# Tuning a nanobody against an elongation factor-like protein

The target is a translation elongation factor-like protein from unclassified Chloroflexota, possibly a single domain of it: MEGYQYVGVVTHYFDRIGVAVILLNDVLYVDDWVLFYGPRTEFEQQVISMQMNHQGVDRGEPGDEIAIKVDEPVREGDEVYLLLDQQQ

The starting nanobody: EVQLVESGGGLVQAGGSLRLSCVASGISIEDSITAWYRQPPGNERDWVATIRGERAFMADSVKGRFTVSRDNAKNTLYLQMNSLEPEDTATYYCWDNNHKIWGQGTLVTVSS

Predicted starting complex, target first:
Amino acid sequence: MEGYQYVGVVTHYFDRIGVAVILLNDVLYVDDWVLFYGPRTEFEQQVISMQMNHQGVDRGEPGDEIAIKVDEPVREGDEVYLLLDQQQ
Amino acid sequence: EVQLVESGGGLVQAGGSLRLSCVASGISIEDSITAWYRQPPGNERDWVATIRGERAFMADSVKGRFTVSRDNAKNTLYLQMNSLEPEDTATYYCWDNNHKIWGQGTLVTVSS
């Protein structure tokens, strides 16, 4: 997709607390804007915070499993894309 | 016309193996994100695996038992399923995220 960069896939979703776990394929930073995109999922949000191993981190790297709070429900297998043009 | 056609399903005993194929037409699988999903009887469609470029992503429930792969020359996505268990019984679908299309599905039944 033009204007987007694939960065990972949702592997778990904890619906009670609204947290998605993402297995990264590319780097992702706090404050980046992302698209969640799948068969029943399509929405954009900013990454407000990011956790890895129960600790806050500023970035995730390929191979990391990171947790972020999501604005809307997601499902396992939904893909995560970085929005390349984030100026508002 | 864009189509995805799954094949390779059938009846297999627990502990057995199957290889599913998904042949694409009207699109290049090399340029698409393709994934396997499965729908157990009476349940929702669950994610199984995704392949993107040279990277594969697997659901925890199938890690170590299933492998996803792609043959770009044949425009075909594969799912190798080993150590099958009765809980793997489902209709297996391939999915193309770029075109938002499903295949027709192929039924896998694992008997004890």

Numbering runs sequentially along each chain, rather than by an antibody scheme. Nothing here is measured: structures are modelled, and binding changes reflect how a structure prediction model rates each variant's interface.

The site spans several target strands and adjoining loops. At the start, the binder's CDR2 lies against target Y6, V9, L23 and N25, its CDR3 meets target Y37, G38, P39 and E79, and its framework reaches target H12, P39 and R75 to G77. Each round mutates the parent sequence, the best binder so far.

1. What does N97D/K100R do? In CDR3, binder N97 hydrogen-bonds to target E79, K100 bonds to the backbone of target G38, and both rest on target Y37. Predicted affinity is lower, and the parent stays. No reliable pose emerges, but aspartate would plausibly be repelled by the acidic E79.

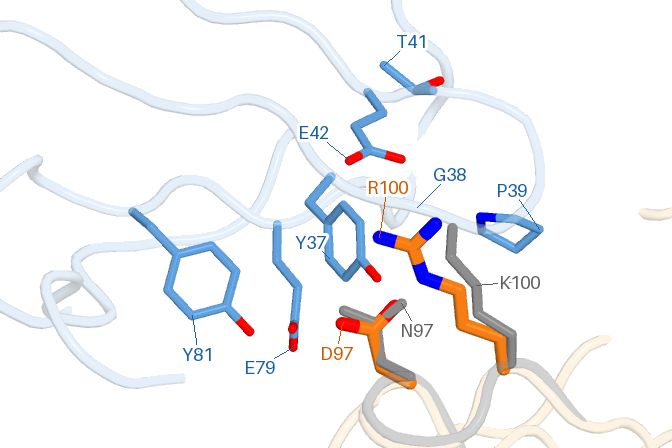
N97D/K100R overlaid on the parent's pose near target Y37 and E79, with old side chains gray, new ones orange and target residues blue. Throughout, dashed lines are the polar contacts of just the one model drawn; the description keeps to bonds found in a majority of the models.

2. How does R55H/K100R fare? Binder R55, in CDR2, hydrogen-bonds to target N25, while K100 meets target Y37 and G38. Predicted affinity is much higher, making this the parent sequence. H55 only grazes N25, but R100 adds hydrogen bonds to target Y37 and the P39 backbone. Arginine's extra donors may help, though the mutations' effects cannot be separated. Its presence here also points to N97D as round 1's problem.

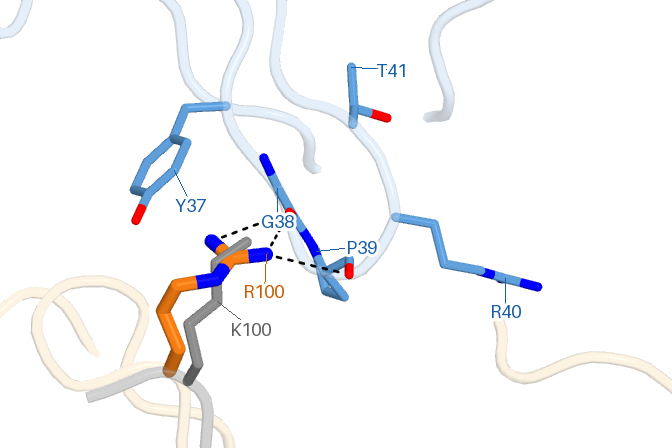
K100R beside target Y37, G38 and P39.

3. What about I33R/N97R? Binder I33, in CDR1, lies against target Y6, E79 and Y81, and N97 bonds to target E79 and the Y37 backbone. The pair is expected to reduce affinity sharply and is dropped. The nanobody docks differently, with both arginines pairing with target D31, perhaps because the original site cannot accommodate them.

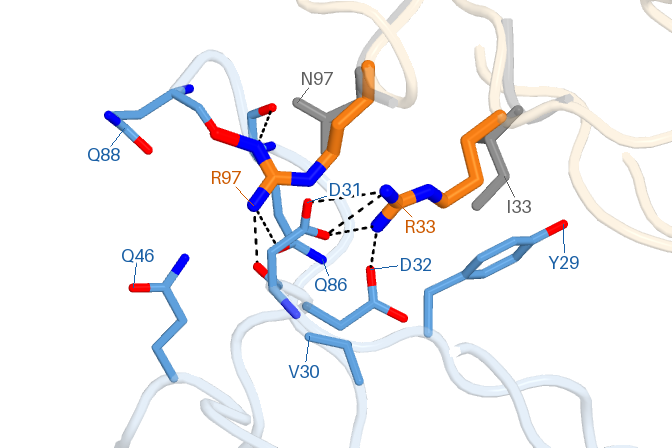
I33R/N97R near target Y29, D31, D32 and Q86, with the old binder overlaid on the new pose.

4. Where does T34L/F57Y/N98W lead? Binder T34 has no stable target contact, F57 covers target V9, L23 and N25, and N98 brushes target Y81. Predicted affinity is higher, and all three carry forward. L34 still has no steady partner, Y57 adds a hydrogen bond to N25, and W98 spreads across target M1, Y4, Y37 and Y81. Burying that largely aromatic patch is a plausible contributor, though untested alone.

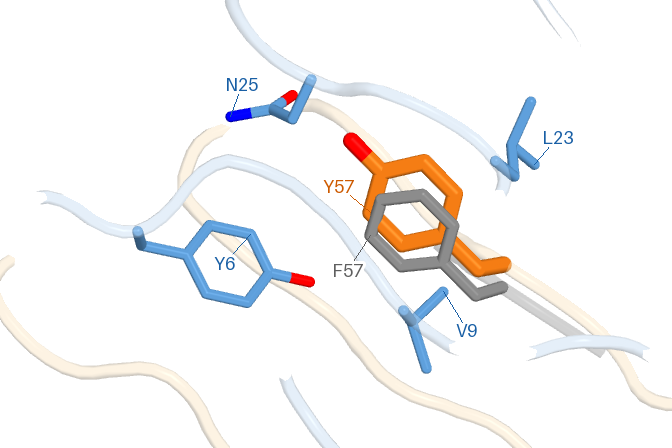
F57Y beside target V9, L23 and N25.

5. What happens with N97R/W98R? Binder N97 links target Y37 and E79, and W98 covers the neighboring tyrosines. Predicted affinity is far lower, so the parent stands. The model finds no convincing pose; adjacent arginines probably replace a compact amide and a broad ring poorly.

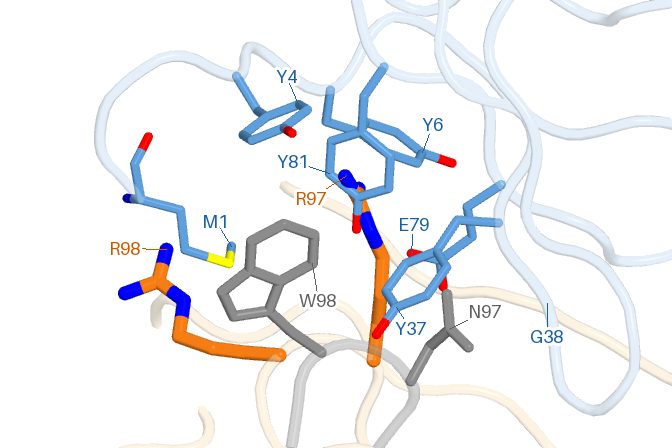
N97R/W98R overlaid on the parent's pose near target Y4, Y37, E79 and Y81.

6. How does R52I/N97D/R100L compare? Binder R52, in CDR2, leans on target Y6, N97 bonds to target E79, and R100 to the target's G38 and P39 backbone. The trio is expected to reduce affinity greatly and is discarded. With no dependable pose, a charge conflict between D97 and E79 is again only a suspicion.

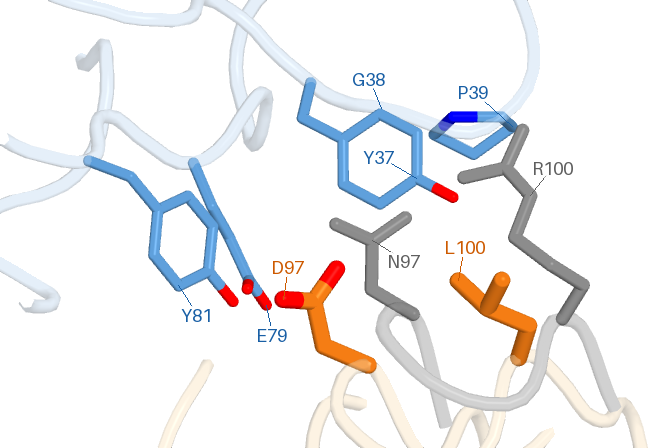
N97D/R100L overlaid on the parent's pose near target G38, P39 and E79.

7. What comes of I33R/A56T? Binder I33 now rests on target Y6 alone, and A56 has no lasting contact. Predicted affinity is much lower, the pose is uncertain, and neither mutation is kept. I33R has now featured in two large losses, suggesting that a long, charged side chain fits badly here.

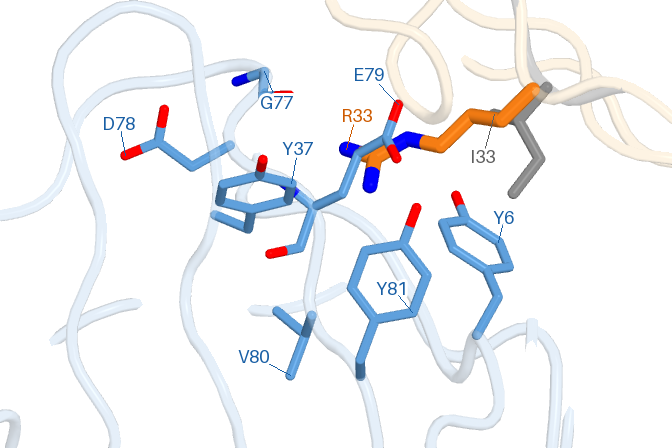
I33R overlaid on the parent's pose near target Y6, E79 and Y81.

8. What does R52M/Y57G change? Binder R52 touches target Y6, while Y57 covers target V9, L23 and N25. The pair is expected to enhance affinity and becomes the parent sequence. G57 makes little contact, but M52 reaches target Y6, G8, V9, L23 and N25, and binder H55 settles against N25. Removing the ring may let flexible methionine take over this mostly nonpolar patch.

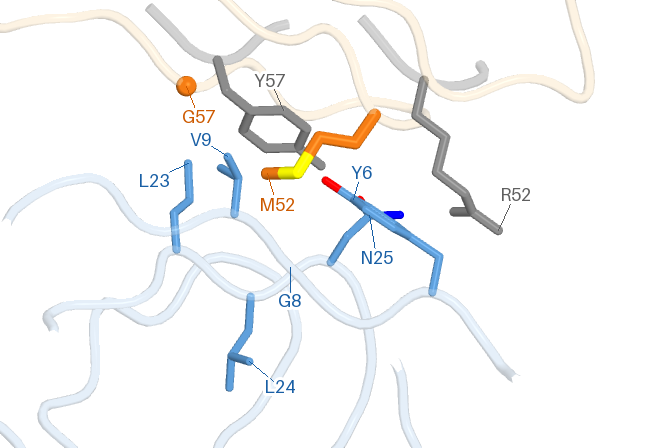
R52M/Y57G against target Y6, G8, V9, L23 and N25.

9. And G53T/N97M/R100M? Binder G53 skims target N25, while N97 and R100 hydrogen-bond along the target's Y37 to P39 backbone. Predicted affinity is far lower, and the parent remains. T53 bonds to N25, but M52 loses target G8 and V9. The methionines at 97 and 100 touch target tyrosines without hydrogen bonding, so packing may not compensate for the lost polar links.

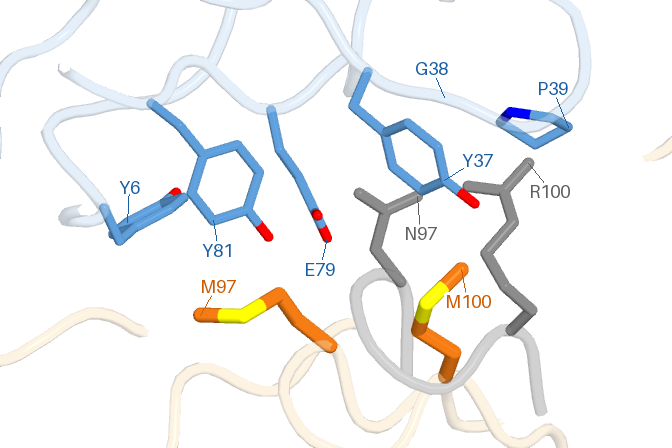
N97M/R100M near target Y6, Y37, E79 and Y81.

10. What is the effect of W95L/N97R? Binder W95, in CDR3, sits on target P39, and N97 joins target Y37 and E79. This is expected to reduce affinity substantially and is set aside. No trustworthy pose results. Leucine gives up a favorable ring-against-proline contact, but N97R also accompanied earlier losses, so blame is unclear.

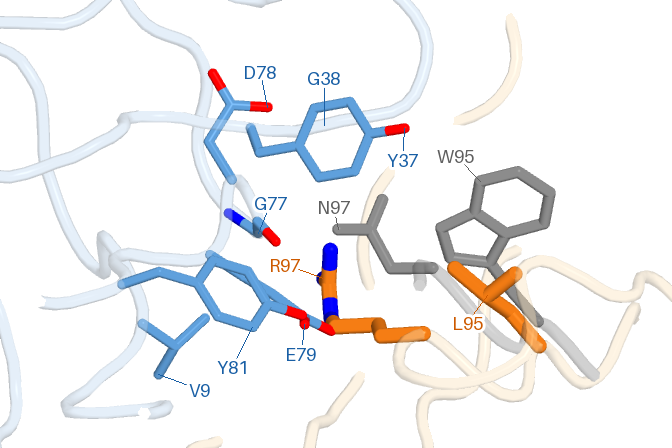
W95L/N97R overlaid on the parent's pose near target Y37, G77 and E79.

11. How about N97W/R100S? Both original binder residues lie against target Y37 and bond to the nearby backbone. Predicted affinity is much lower, with no settled pose, so the parent stays. Tryptophan may crowd position 97, while serine is probably too short to cover Y37.

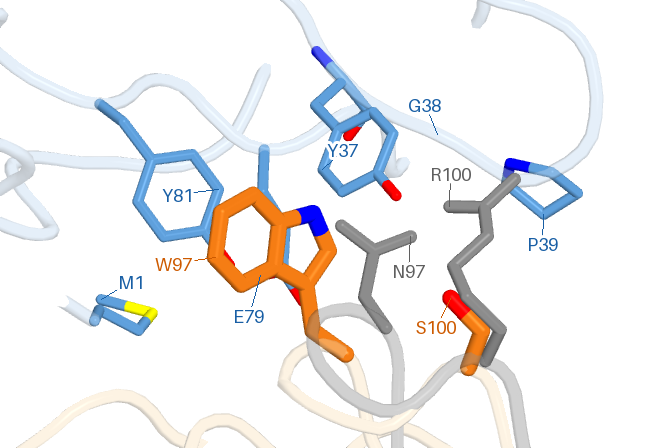
N97W/R100S overlaid on the parent's pose near target Y37, P39 and E79.

12. What follows from I33T/G53R/R100P? Binder I33 meets target Y6, G53 grazes target N25, and R100 lies along target Y37 to P39. The set is expected to reduce affinity steeply and is rejected. No reliable pose shows why, though proline could distort CDR3 and arginine could crowd glycine's spot.

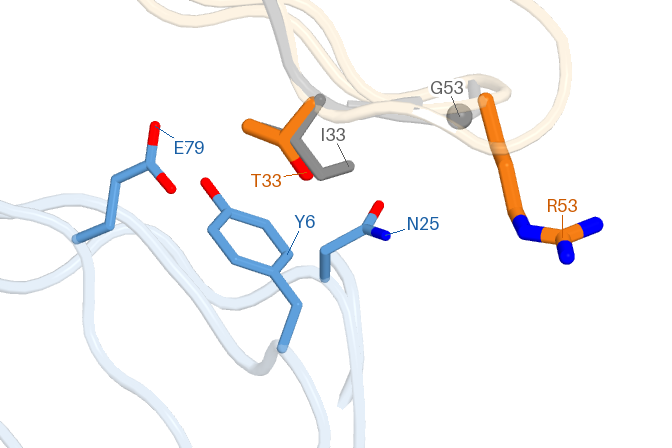
I33T/G53R overlaid on the parent's pose near target Y6, N25 and E79.

13. What does I33N/R100Q bring? Binder I33 contacts target Y6, and R100 combines packing on target Y37 with backbone hydrogen bonds. Predicted affinity is about the same, and the parent is retained. N33 keeps Y6, and Q100 keeps Y37 without those bonds, while binder N97 trades packing on Y37 for a bond to target Y81. Arginine's backbone bonds thus seem dispensable in this combination.

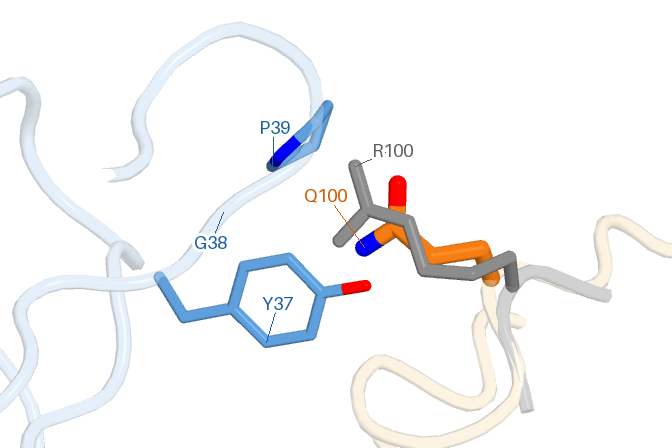
R100Q beside target Y37, G38 and P39.

14. Where does M52P/N97K land? Binder M52 spans the patch around target V9 and L23, and N97 bonds to target E79 and the Y37 backbone. Predicted affinity is far lower, leaving the parent in place. K97 forms a salt bridge with E79 and bonds to target Y81, but loses the backbone link, and P52 only brushes target Y6. The charge pair apparently cannot offset these losses.

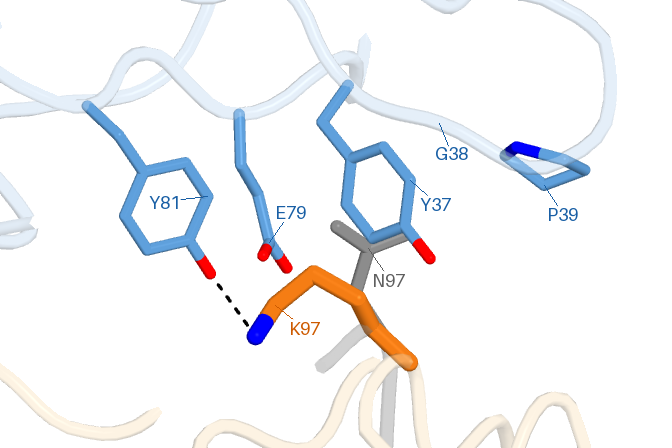
N97K near target Y37, E79 and Y81.

15. How does I33T/N97E do? Binder I33 rests on target Y6, and N97 bonds to target E79. The pair is expected to reduce affinity greatly and is not kept. The pose is unresolved, but glutamate, like aspartate, would put a negative charge beside E79.

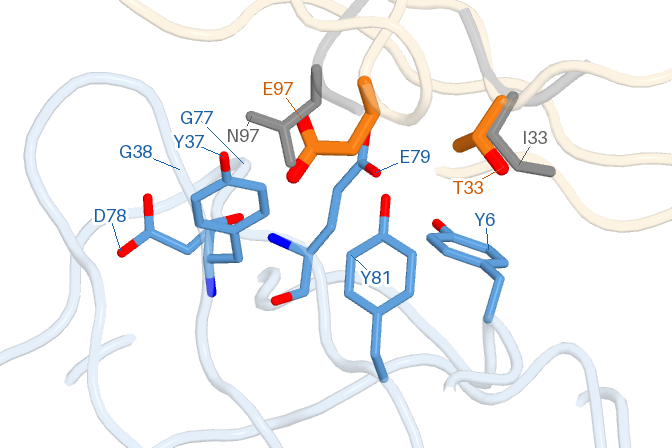
I33T/N97E overlaid on the parent's pose near target Y6, Y37 and E79.

16. What about M52L/N97L? Binder M52 reaches from target Y6 to N25, and N97 bridges target Y37 and E79. Predicted affinity is much lower, so the parent holds. The pose shifts: L52 misses target G8 and V9, L97 makes no hydrogen bonds, and binder D60 approaches the like-charged target E76. Leucine may lack both methionine's reach and asparagine's polarity.

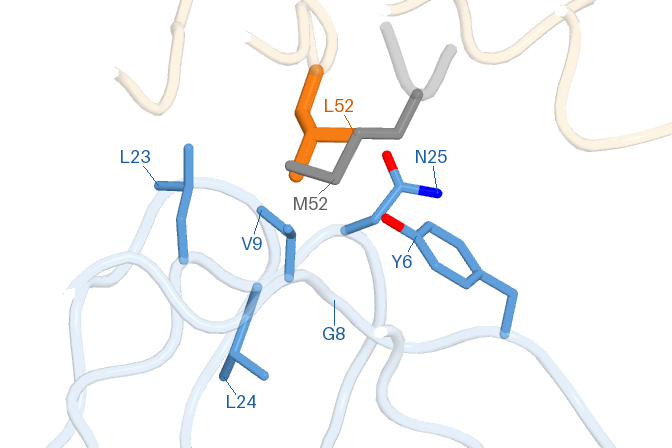
M52L near target Y6, G8, V9 and L23.

17. What does I33L/T50L do? Binder I33 touches target Y6, and T50, in CDR2, lightly meets target Y6 and V9. Predicted affinity is lower, and both are dropped. L33 keeps Y6, L50 presses on target E79, and binder D60 loses its hydrogen bond to target H12. Nonpolar bulk beside a carboxylate may be part of the cost.

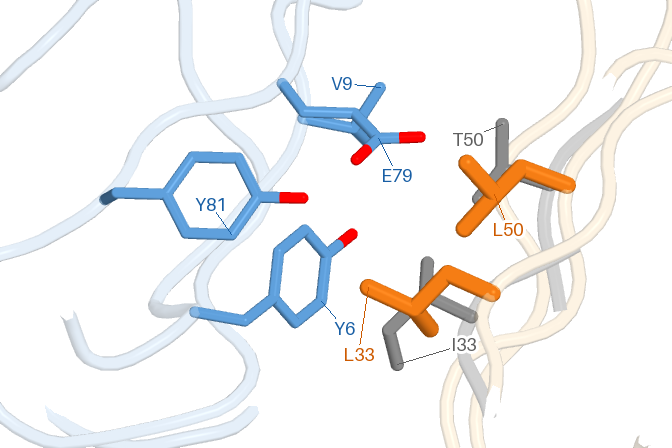
I33L/T50L near target Y6, V9 and E79.

The best design is the round 8 variant, with far higher predicted affinity than the start and a confidently modelled interface. It carries T34L/R52M/R55H/F57G/N98W/K100R: EVQLVESGGGLVQAGGSLRLSCVASGISIEDSILAWYRQPPGNERDWVATIMGEHAGMADSVKGRFTVSRDNAKNTLYLQMNSLEPEDTATYYCWDNWHRIWGQGTLVTVSS

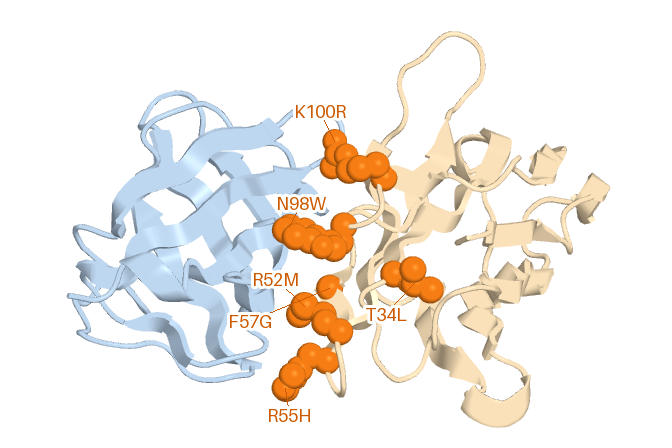
The final complex, with the target pale blue, the binder pale orange and side chains that differ from the start as orange spheres.

So what does this target want? Since mutations always came in groups, the preferences are inferences. The predictions favor a small, neutral amide at binder 97, bonding to target E79 and the Y37 backbone. Every replacement tried, whether acidic, basic or hydrophobic, came with lower predicted affinity.

They also favor covering two patches: tryptophan at binder 98 over target M1, Y4, Y37 and Y81, and methionine at 52, paired with glycine at 57, over target Y6, V9 and L23. Binder 100 suits a long polar side chain against target Y37, either arginine or, alongside I33N, glutamine. Binder Y37, W95 and W102 surround target P39, while binder W47 meets target V9, T11, E76 and G77, E44 pairs with target R40, and D60 bonds to target H12.

The predictions argue against arginine at binder 33, proline or leucine at 52, extra bulk at 50 or 53 and, most consistently, replacing N97.